Researcher: The target is phosphoglycolate phosphatase from Acidobacteriota: MRLVLFDIDGTLLSCGRQVGEMFLAALEEVYQRPCAIDGYSFAGKTDPQIVLDLLTAAGLERPAILERLPRMQQLYLGWLEERLDPERMRLLPGVREVLGRLASRRDLQLGLLTGNWRRGAMAKLGRFGLESHFPFGAFGDDGVDRPSLLPVALDRAERVSGRRFRAEETVIVGDSLLDVACGRAHGVPVLAVATGFTSGDALASGGASWVVENLLAAESLLSSHAA

The starting design is a 90-residue minibinder: DDSFFFSFGFSKDFIRLLDAFQNFFPNFVIFLENGDWGFYYFDEKSDETYYVKLDKDIISEAIEKLKKSPKAFLDFFLKYFKKNAKKVKR

Co-folded model of the target and the binder:
Amino acid sequence: MRLVLFDIDGTLLSCGRQVGEMFLAALEEVYQRPCAIDGYSFAGKTDPQIVLDLLTAAGLERPAILERLPRMQQLYLGWLEERLDPERMRLLPGVREVLGRLASRRDLQLGLLTGNWRRGAMAKLGRFGLESHFPFGAFGDDGVDRPSLLPVALDRAERVSGRRFRAEETVIVGDSLLDVACGRAHGVPVLAVATGFTSGDALASGGASWVVENLLAAESLLSSHAA
Amino acid sequence: DDSFFFSFGFSKDFIRLLDAFQNFFPNFVIFLENGDWGFYYFDEKSDETYYVKLDKDIISEAIEKLKKSPKAFLDFFLKYFKKNAKKVKR
Repeated sequence: MRLVLFDIDGTLLSCGRQVGEMFLAALEEVYQRPCAIDGYSFAGKTDPQIVLDLLTAAGLERPAILERLPRMQQLYLGWLEERLDPERMRLLPGVREVLGRLASRRDLQLGLLTGNWRRGAMAKLGRFGLESHFPFGAFGDDGVDRPSLLPVALDRAERVSGRRFRAEETVIVGDSLLDVACGRAHGVPVLAVATGFTSGDALASGGASWVVENLLAAESLLSSHAA
Repeated sequence: DDSFFFSFGFSKDFIRLLDAFQNFFPNFVIFLENGDWGFYYFDEKSDETYYVKLDKDIISEAIEKLKKSPKAFLDFFLKYFKKNAKKVKR
């Protein structure tokens, strides 16, 4: 049995600009401070990492950021759950079909490895009815630094499947250099899809185990990945 | 040396404690601060944020209570929180 851990944004779906707009609006409302995003990449970062990065750059001290973070989180997640517009979203190529086939396999355990807070992940996946394919995950609630999420995902996978997964029995499917770095830090292979903001060449240079154009192209690698 | 995280080495006991916090406290965040954890809780009804420090001994005892039952954990943690939490200035 193998463990397959999926990122969401840029890997399974795209939400367009609406999520970033809501995120920044919540930051500005709670912290009463405009946030400059010039040159800042959200790709592969956890939601709390983005908060810390942007507000530190805006001149706030760490305790001042942390003391309002639960309020910001609650405001943002409430807006996301209410306002996320499916007309501005899309599934990436092959996602619905491939996940449907993979989820029916008894030799695979599927889960999430994402920077989204859990409620945000469920809101995004819920717009496409895909949340039921993922009985567990690791989320931004579980840690700020993306590599720290993998031990959490492994423990939850063991609880759901009844078995411990080794690194060579695990594959991360993601679209960002932070997905690749997460896998490399733990000796876990990364199947990179070039469906986010990071080019296939950059993903390969970053050390992805495989780079493919989309999840449809990835399926045979997941199906034939015997160990 | 990031004060937000242990490197890659969350213990299984701490992951289970994190699950318990997430199950009982929908409006909180927890961060590693200079070797101790900071627990921030936002109460929507009062519009107030509360802070409590969770040192190694408190974390260890919370884990021990959780191993007995979720109720033992919650009784312990709520008692600790009520005694030690401080309202955060705006």

Where do they meet?

Modeller: The binder's strands cover a target helix bearing Leu66, Glu67, Leu69, Pro70 and Arg71. Its second helix faces target Asp142, Val152, Asp155, Arg156 and Arg159. All structures and binding changes here are computed, not measured. Each mutant is compared with the template, the best design so far.

Researcher: In which direction does Phe5→His + Phe8→Arg + Asn27→Met push binding?

Modeller: Sharply downward, by prediction. Binder Phe5 rests on target Val144, Phe8 on target Pro147 and His186, and Asn27 on target Gln74. The mutant has no reliable placement. Making the first helix more polar may remove useful packing, but no edit is isolated.

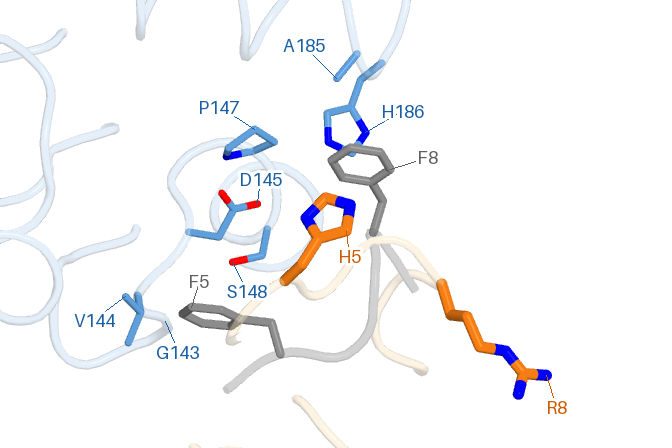
Phe5→His and Phe8→Arg near target Val144, Pro147 and His186, with old side chains gray, new ones orange and target residues blue. Only one of the repeated predictions is pictured each time, with dashes for its possible hydrogen bonds; the discussion ignores those that don't recur across predictions.

Researcher: Estimate whether Ser3→Gln improves, impairs, or maintains binding.

Modeller: It likely maintains it. Neither side chain at this first-helix position holds a contact with the target. The template stays.

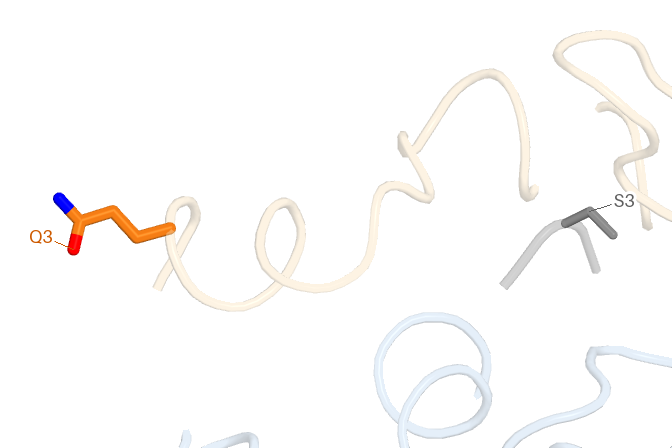
Ser3→Gln, with no target residue near enough to draw.

Researcher: Does Phe5→Leu + Phe8→Leu + Phe10→Tyr leave binding unchanged?

Modeller: No, predicted binding falls steeply, and the docking becomes uncertain. The first-helix rings are replaced, while loop residue Phe10, which touches target Val152, gains a hydroxyl. Leucine is still hydrophobic, so shape may matter too.

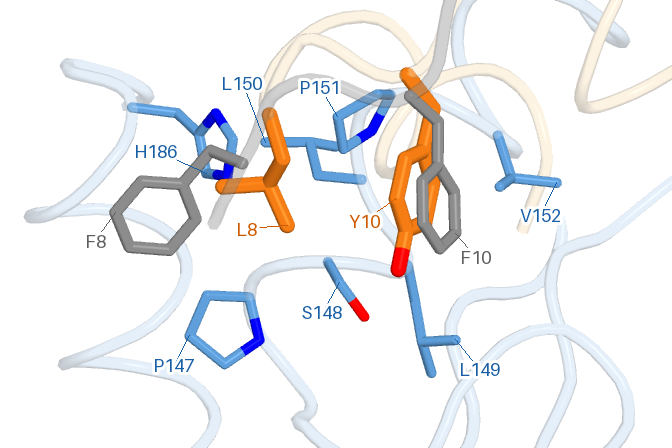
Phe10→Tyr and Phe8→Leu overlaid on the template's pose, near target Pro147, Val152 and His186.

Researcher: I only have budget for mutants that improve binding. Does Phe8→Leu + Leu32→Arg + Thr49→Lys qualify?

Modeller: It doesn't; predicted binding drops heavily, with no trustworthy pose. Binder strand residues Leu32 and Thr49 only graze target Arg62 and Glu67, respectively. Losing the Phe8 ring could be responsible, as could the added positive charges.

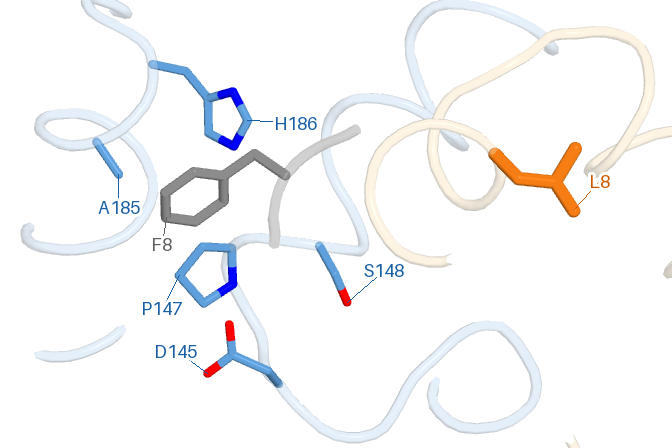
Phe8→Leu overlaid on the template's pose, near target Pro147 and His186.

Researcher: Tell me what Lys12→Leu + Glu33→Lys + Arg90→Tyr does to affinity.

Modeller: It greatly lowers predicted affinity. Binder Lys12 forms a salt bridge with target Glu158, though near target Arg164. Binder Glu33 brushes target Leu66, and binder Arg90 lies near target Arg71. Any relief of repulsion seems outweighed, but without a dependable pose the cause is unclear.

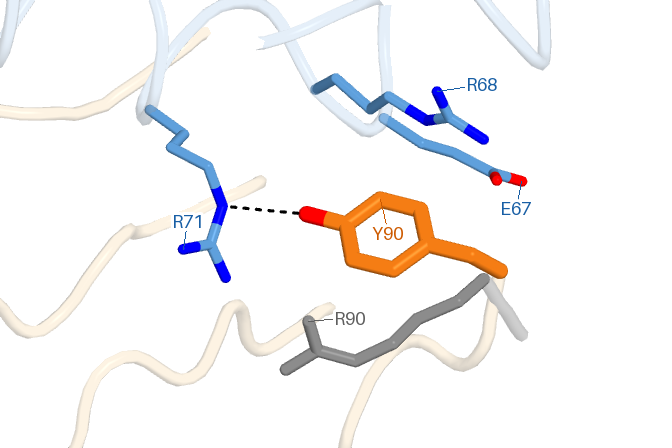
Arg90→Tyr near target Glu67, Arg68 and Arg71.

Researcher: Does Ile15→Lys + Lys89→Gly make this a better binder?

Modeller: No, a much worse one in the prediction, with no settled placement. Second-helix Ile15 lies against target Val152 and Asp155, whereas loop residue Lys89 hardly reaches target Glu67. Putting a charge into that packed helix position is the likelier problem.

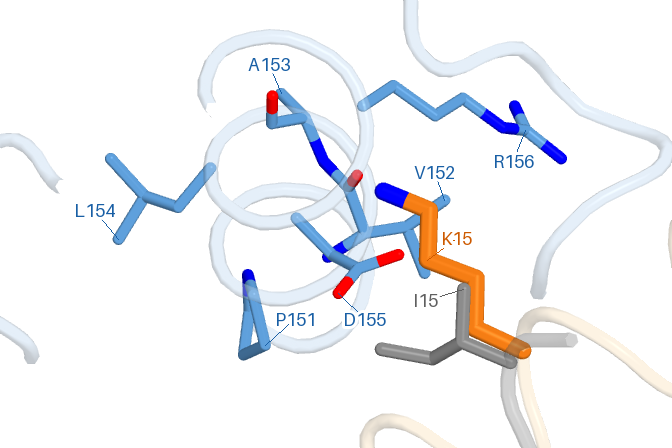
Ile15→Lys overlaid on the template's pose, near target Val152, Asp155 and Arg156.

Researcher: Which way does Leu32→Pro push binding?

Modeller: Upward, by prediction, so this becomes the template. Both residues only skim target Arg62, so contacts don't explain it. Proline restricts the backbone and might favor a useful shape in the first strand.

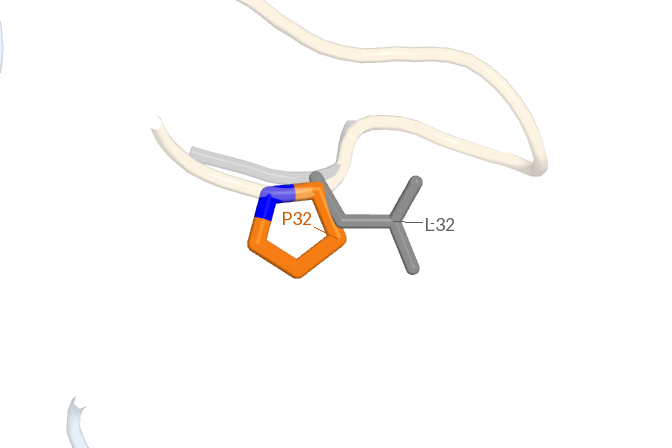
Leu32→Pro, with no target residue near enough to draw.

Researcher: Would you expect Phe8→Pro + Leu18→Tyr + Gln22→Arg to improve, impair, or maintain binding?

Modeller: I expect it to impair binding severely. Binder position 8 loses target His186, and position 18 trades packing against target Asp142 for packing and a backbone hydrogen bond at target Asp141. Binder Gln22 gives up hydrogen bonds to target Asp142 and Arg156, and its replacement sits near target Arg118 and Arg156. Repulsion plausibly contributes, as might proline in a helix.

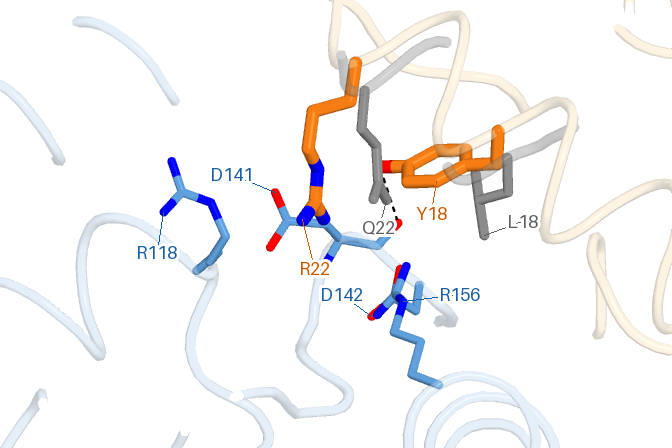
Gln22→Arg and Leu18→Tyr near target Arg118, Asp141, Asp142 and Arg156.

Researcher: Does Phe14→Tyr + Phe42→Tyr leave binding unchanged?

Modeller: No, predicted binding goes up, and both edits join the template. Position 14 has no steady contact either way, and either ring at strand position 42 lies against target Pro70, Arg71 and Gln74. Binder Gln22 gains a hydrogen bond to the target's Asp141 backbone, but other contacts disappear, leaving no clear explanation.

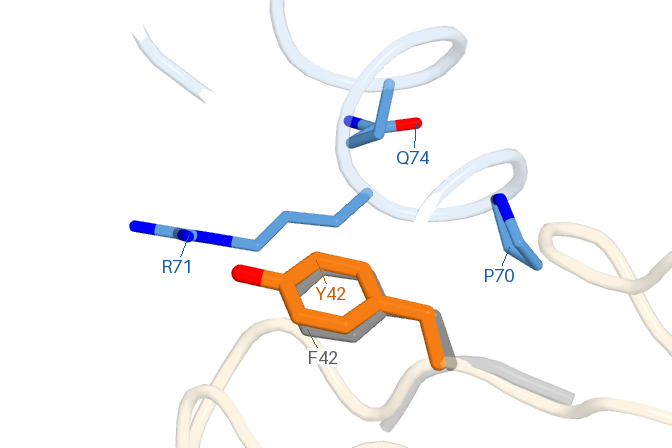
Phe42→Tyr near target Pro70, Arg71 and Gln74.

Researcher: Does Val29→Ala + Tyr42→His + Val88→Leu qualify for my budget?

Modeller: It doesn't; modelled binding plunges and the pose is unreliable. Binder Val29 contacts target Leu69 and Pro70, Tyr42 also covers that proline, and Val88 touches target Glu67. Smaller strand side chains may leave the hydrophobic patch poorly covered.

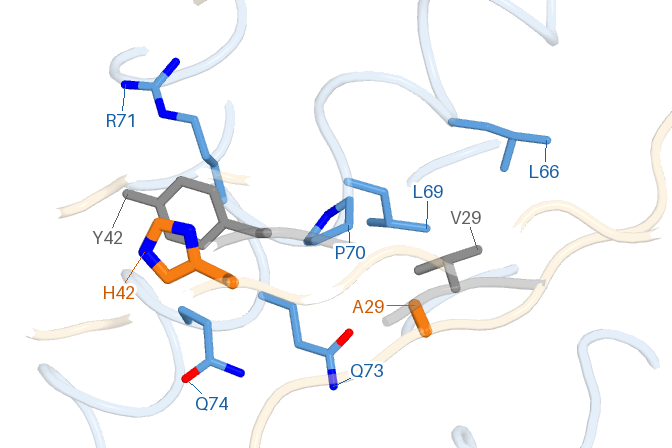
Tyr42→His and Val29→Ala near target Leu69, Pro70, Arg71 and Gln74.

Researcher: Tell me what Lys12→Trp + Glu44→Thr does to affinity.

Modeller: It lowers computed affinity substantially, leaving the placement uncertain. The edits remove the lysine paired with target Glu158 and the loop glutamate hydrogen-bonded to target Gln74. Either loss, or tryptophan's bulk among charged residues, could matter.

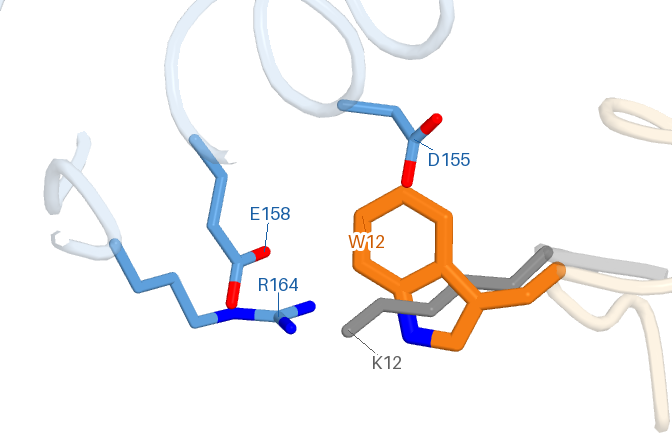
Lys12→Trp overlaid on the template's pose, near target Asp155, Glu158 and Arg164.

Researcher: Does Gly9→Leu + Phe31→Met make a better binder?

Modeller: No, it is predicted to be far worse, without a credible pose. Binder Gly9 has no steady contact, but its loop may need glycine's flexibility. Strand residue Phe31 nestles against target Leu52, Leu66 and Val144. This mutant cannot separate the two effects.

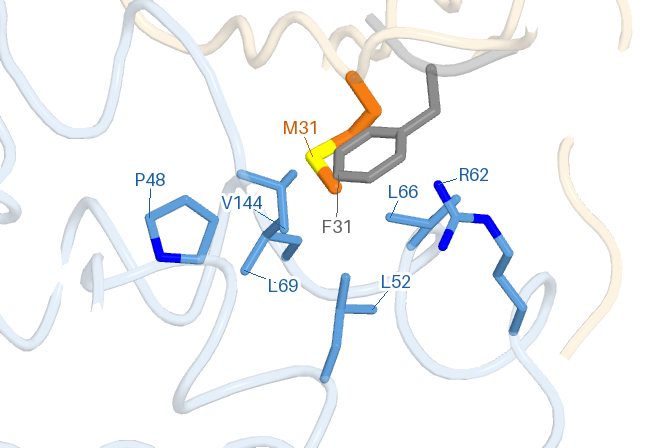
Phe31→Met near target Leu52, Leu66 and Val144.

Researcher: In which direction does Ser3→Asp + Gln22→Ser push binding?

Modeller: Far downward, by prediction. Position 3 stays out of contact, while position 22 loses its hydrogen bonds to target Asp141, Asp142 and Arg156. Serine is probably too short to reach them, and added packing by the strands does not appear to compensate.

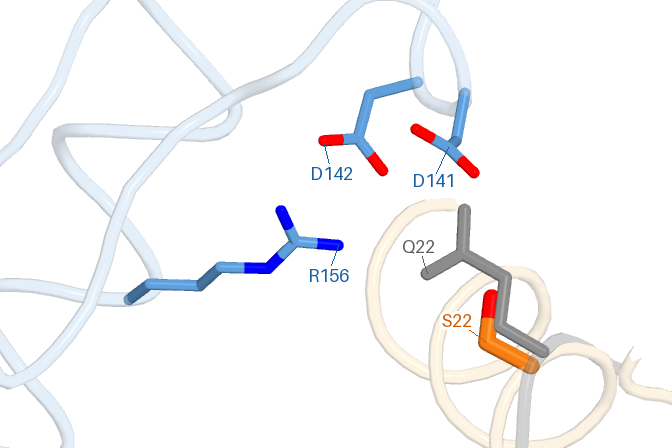
Gln22→Ser near target Asp141, Asp142 and Arg156.

Researcher: Estimate the effect of Lys12→Ser + Pro26→Glu + Val88→Leu on binding.

Modeller: It likely improves it, and all three are carried forward. Binder position 12 exchanges its salt bridge to target Glu158 for hydrogen bonds to target Asp155 and Arg159, and no longer puts a positive charge beside target Arg164. That may help, although binder Arg16 loses its salt bridge to Asp155. Position 26 makes no steady contact, and position 88 still touches target Glu67.

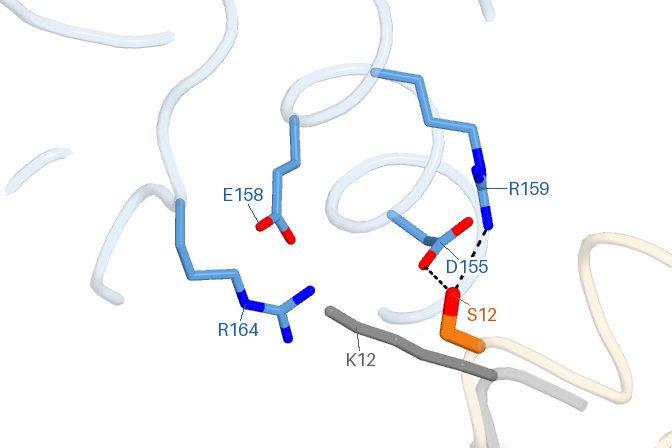
Lys12→Ser near target Asp155, Glu158, Arg159 and Arg164.

Researcher: Does Asn27→Ser leave binding unchanged?

Modeller: No, predicted binding goes down sharply. Binder Asn27 only brushes target Pro70 and Gln74, while serine gains a hydrogen bond to Gln74. The contacts don't account for the loss; perhaps asparagine supports the loop's shape.

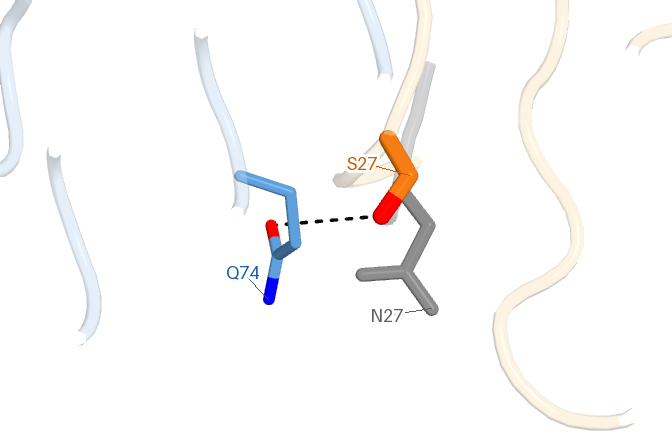
Asn27→Ser near target Gln74.

Researcher: Does Ser7→Lys + Phe31→Met earn a place in my budget?

Modeller: It does; predicted binding goes up, making this the template. Position 7 loses a faint contact with target Ser148. Binder Met31 keeps target Leu66, Leu69 and Val144 but releases Leu52 and Arg62. The pose shifts, and binder Gln22 loses its hydrogen bond to target Arg156. Flexible methionine may suit the new fit, though neither edit is isolated. Its earlier failure could reflect Gly9→Leu or the different template.

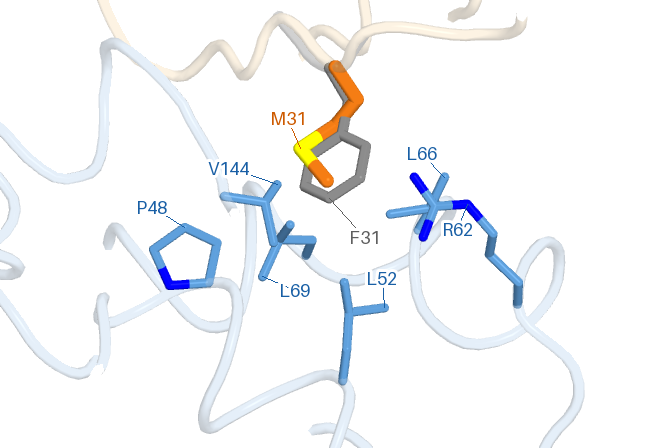
Phe31→Met near target Leu66, Leu69 and Val144.

Researcher: Which design is best overall?

Modeller: The one carrying Ser7→Lys + Lys12→Ser + Phe14→Tyr + Pro26→Glu + Phe31→Met + Leu32→Pro + Phe42→Tyr + Val88→Leu. Its interface is confidently modelled, and it is predicted to bind far better than the start: DDSFFFKFGFSSDYIRLLDAFQNFFENFVIMPENGDWGFYYYDEKSDETYYVKLDKDIISEAIEKLKKSPKAFLDFFLKYFKKNAKKLKR

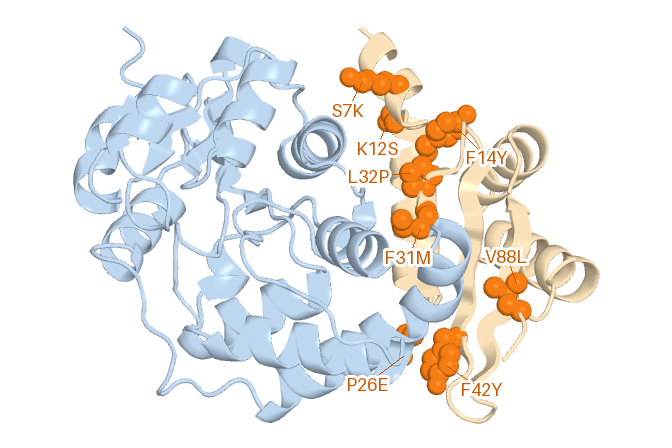
The final complex, with the target pale blue, the binder pale orange and side chains differing from the start as orange spheres.

Researcher: What does this target want from a binder?

Modeller: The predictions favor hydrophobic cover over target Leu66, Leu69, Pro70 and Val144, supplied by binder Val29, Met31, Tyr40 and Tyr42, with binder Asp47 pairing with target Arg71. On the binder's second helix, they favor small, polar Ser12 by target Asp155, hydrophobic Ile15 against target Val152, acidic Asp19 by target Arg156, and Gln22, neutral and long enough to reach target Asp142. Binder positions 19, 40 and 47 are never varied, so their roles rest on contacts alone.

The predictions also favor keeping binder Asn27 over serine. Less certainly, because those edits come in combinations, they disfavor positive charge at 15 or 22, large hydrophobic residues at 12, smaller side chains at 22, 29 or 42, and replacing Phe5, Phe8 or Gly9, even though those three make no steady contact in the final complex.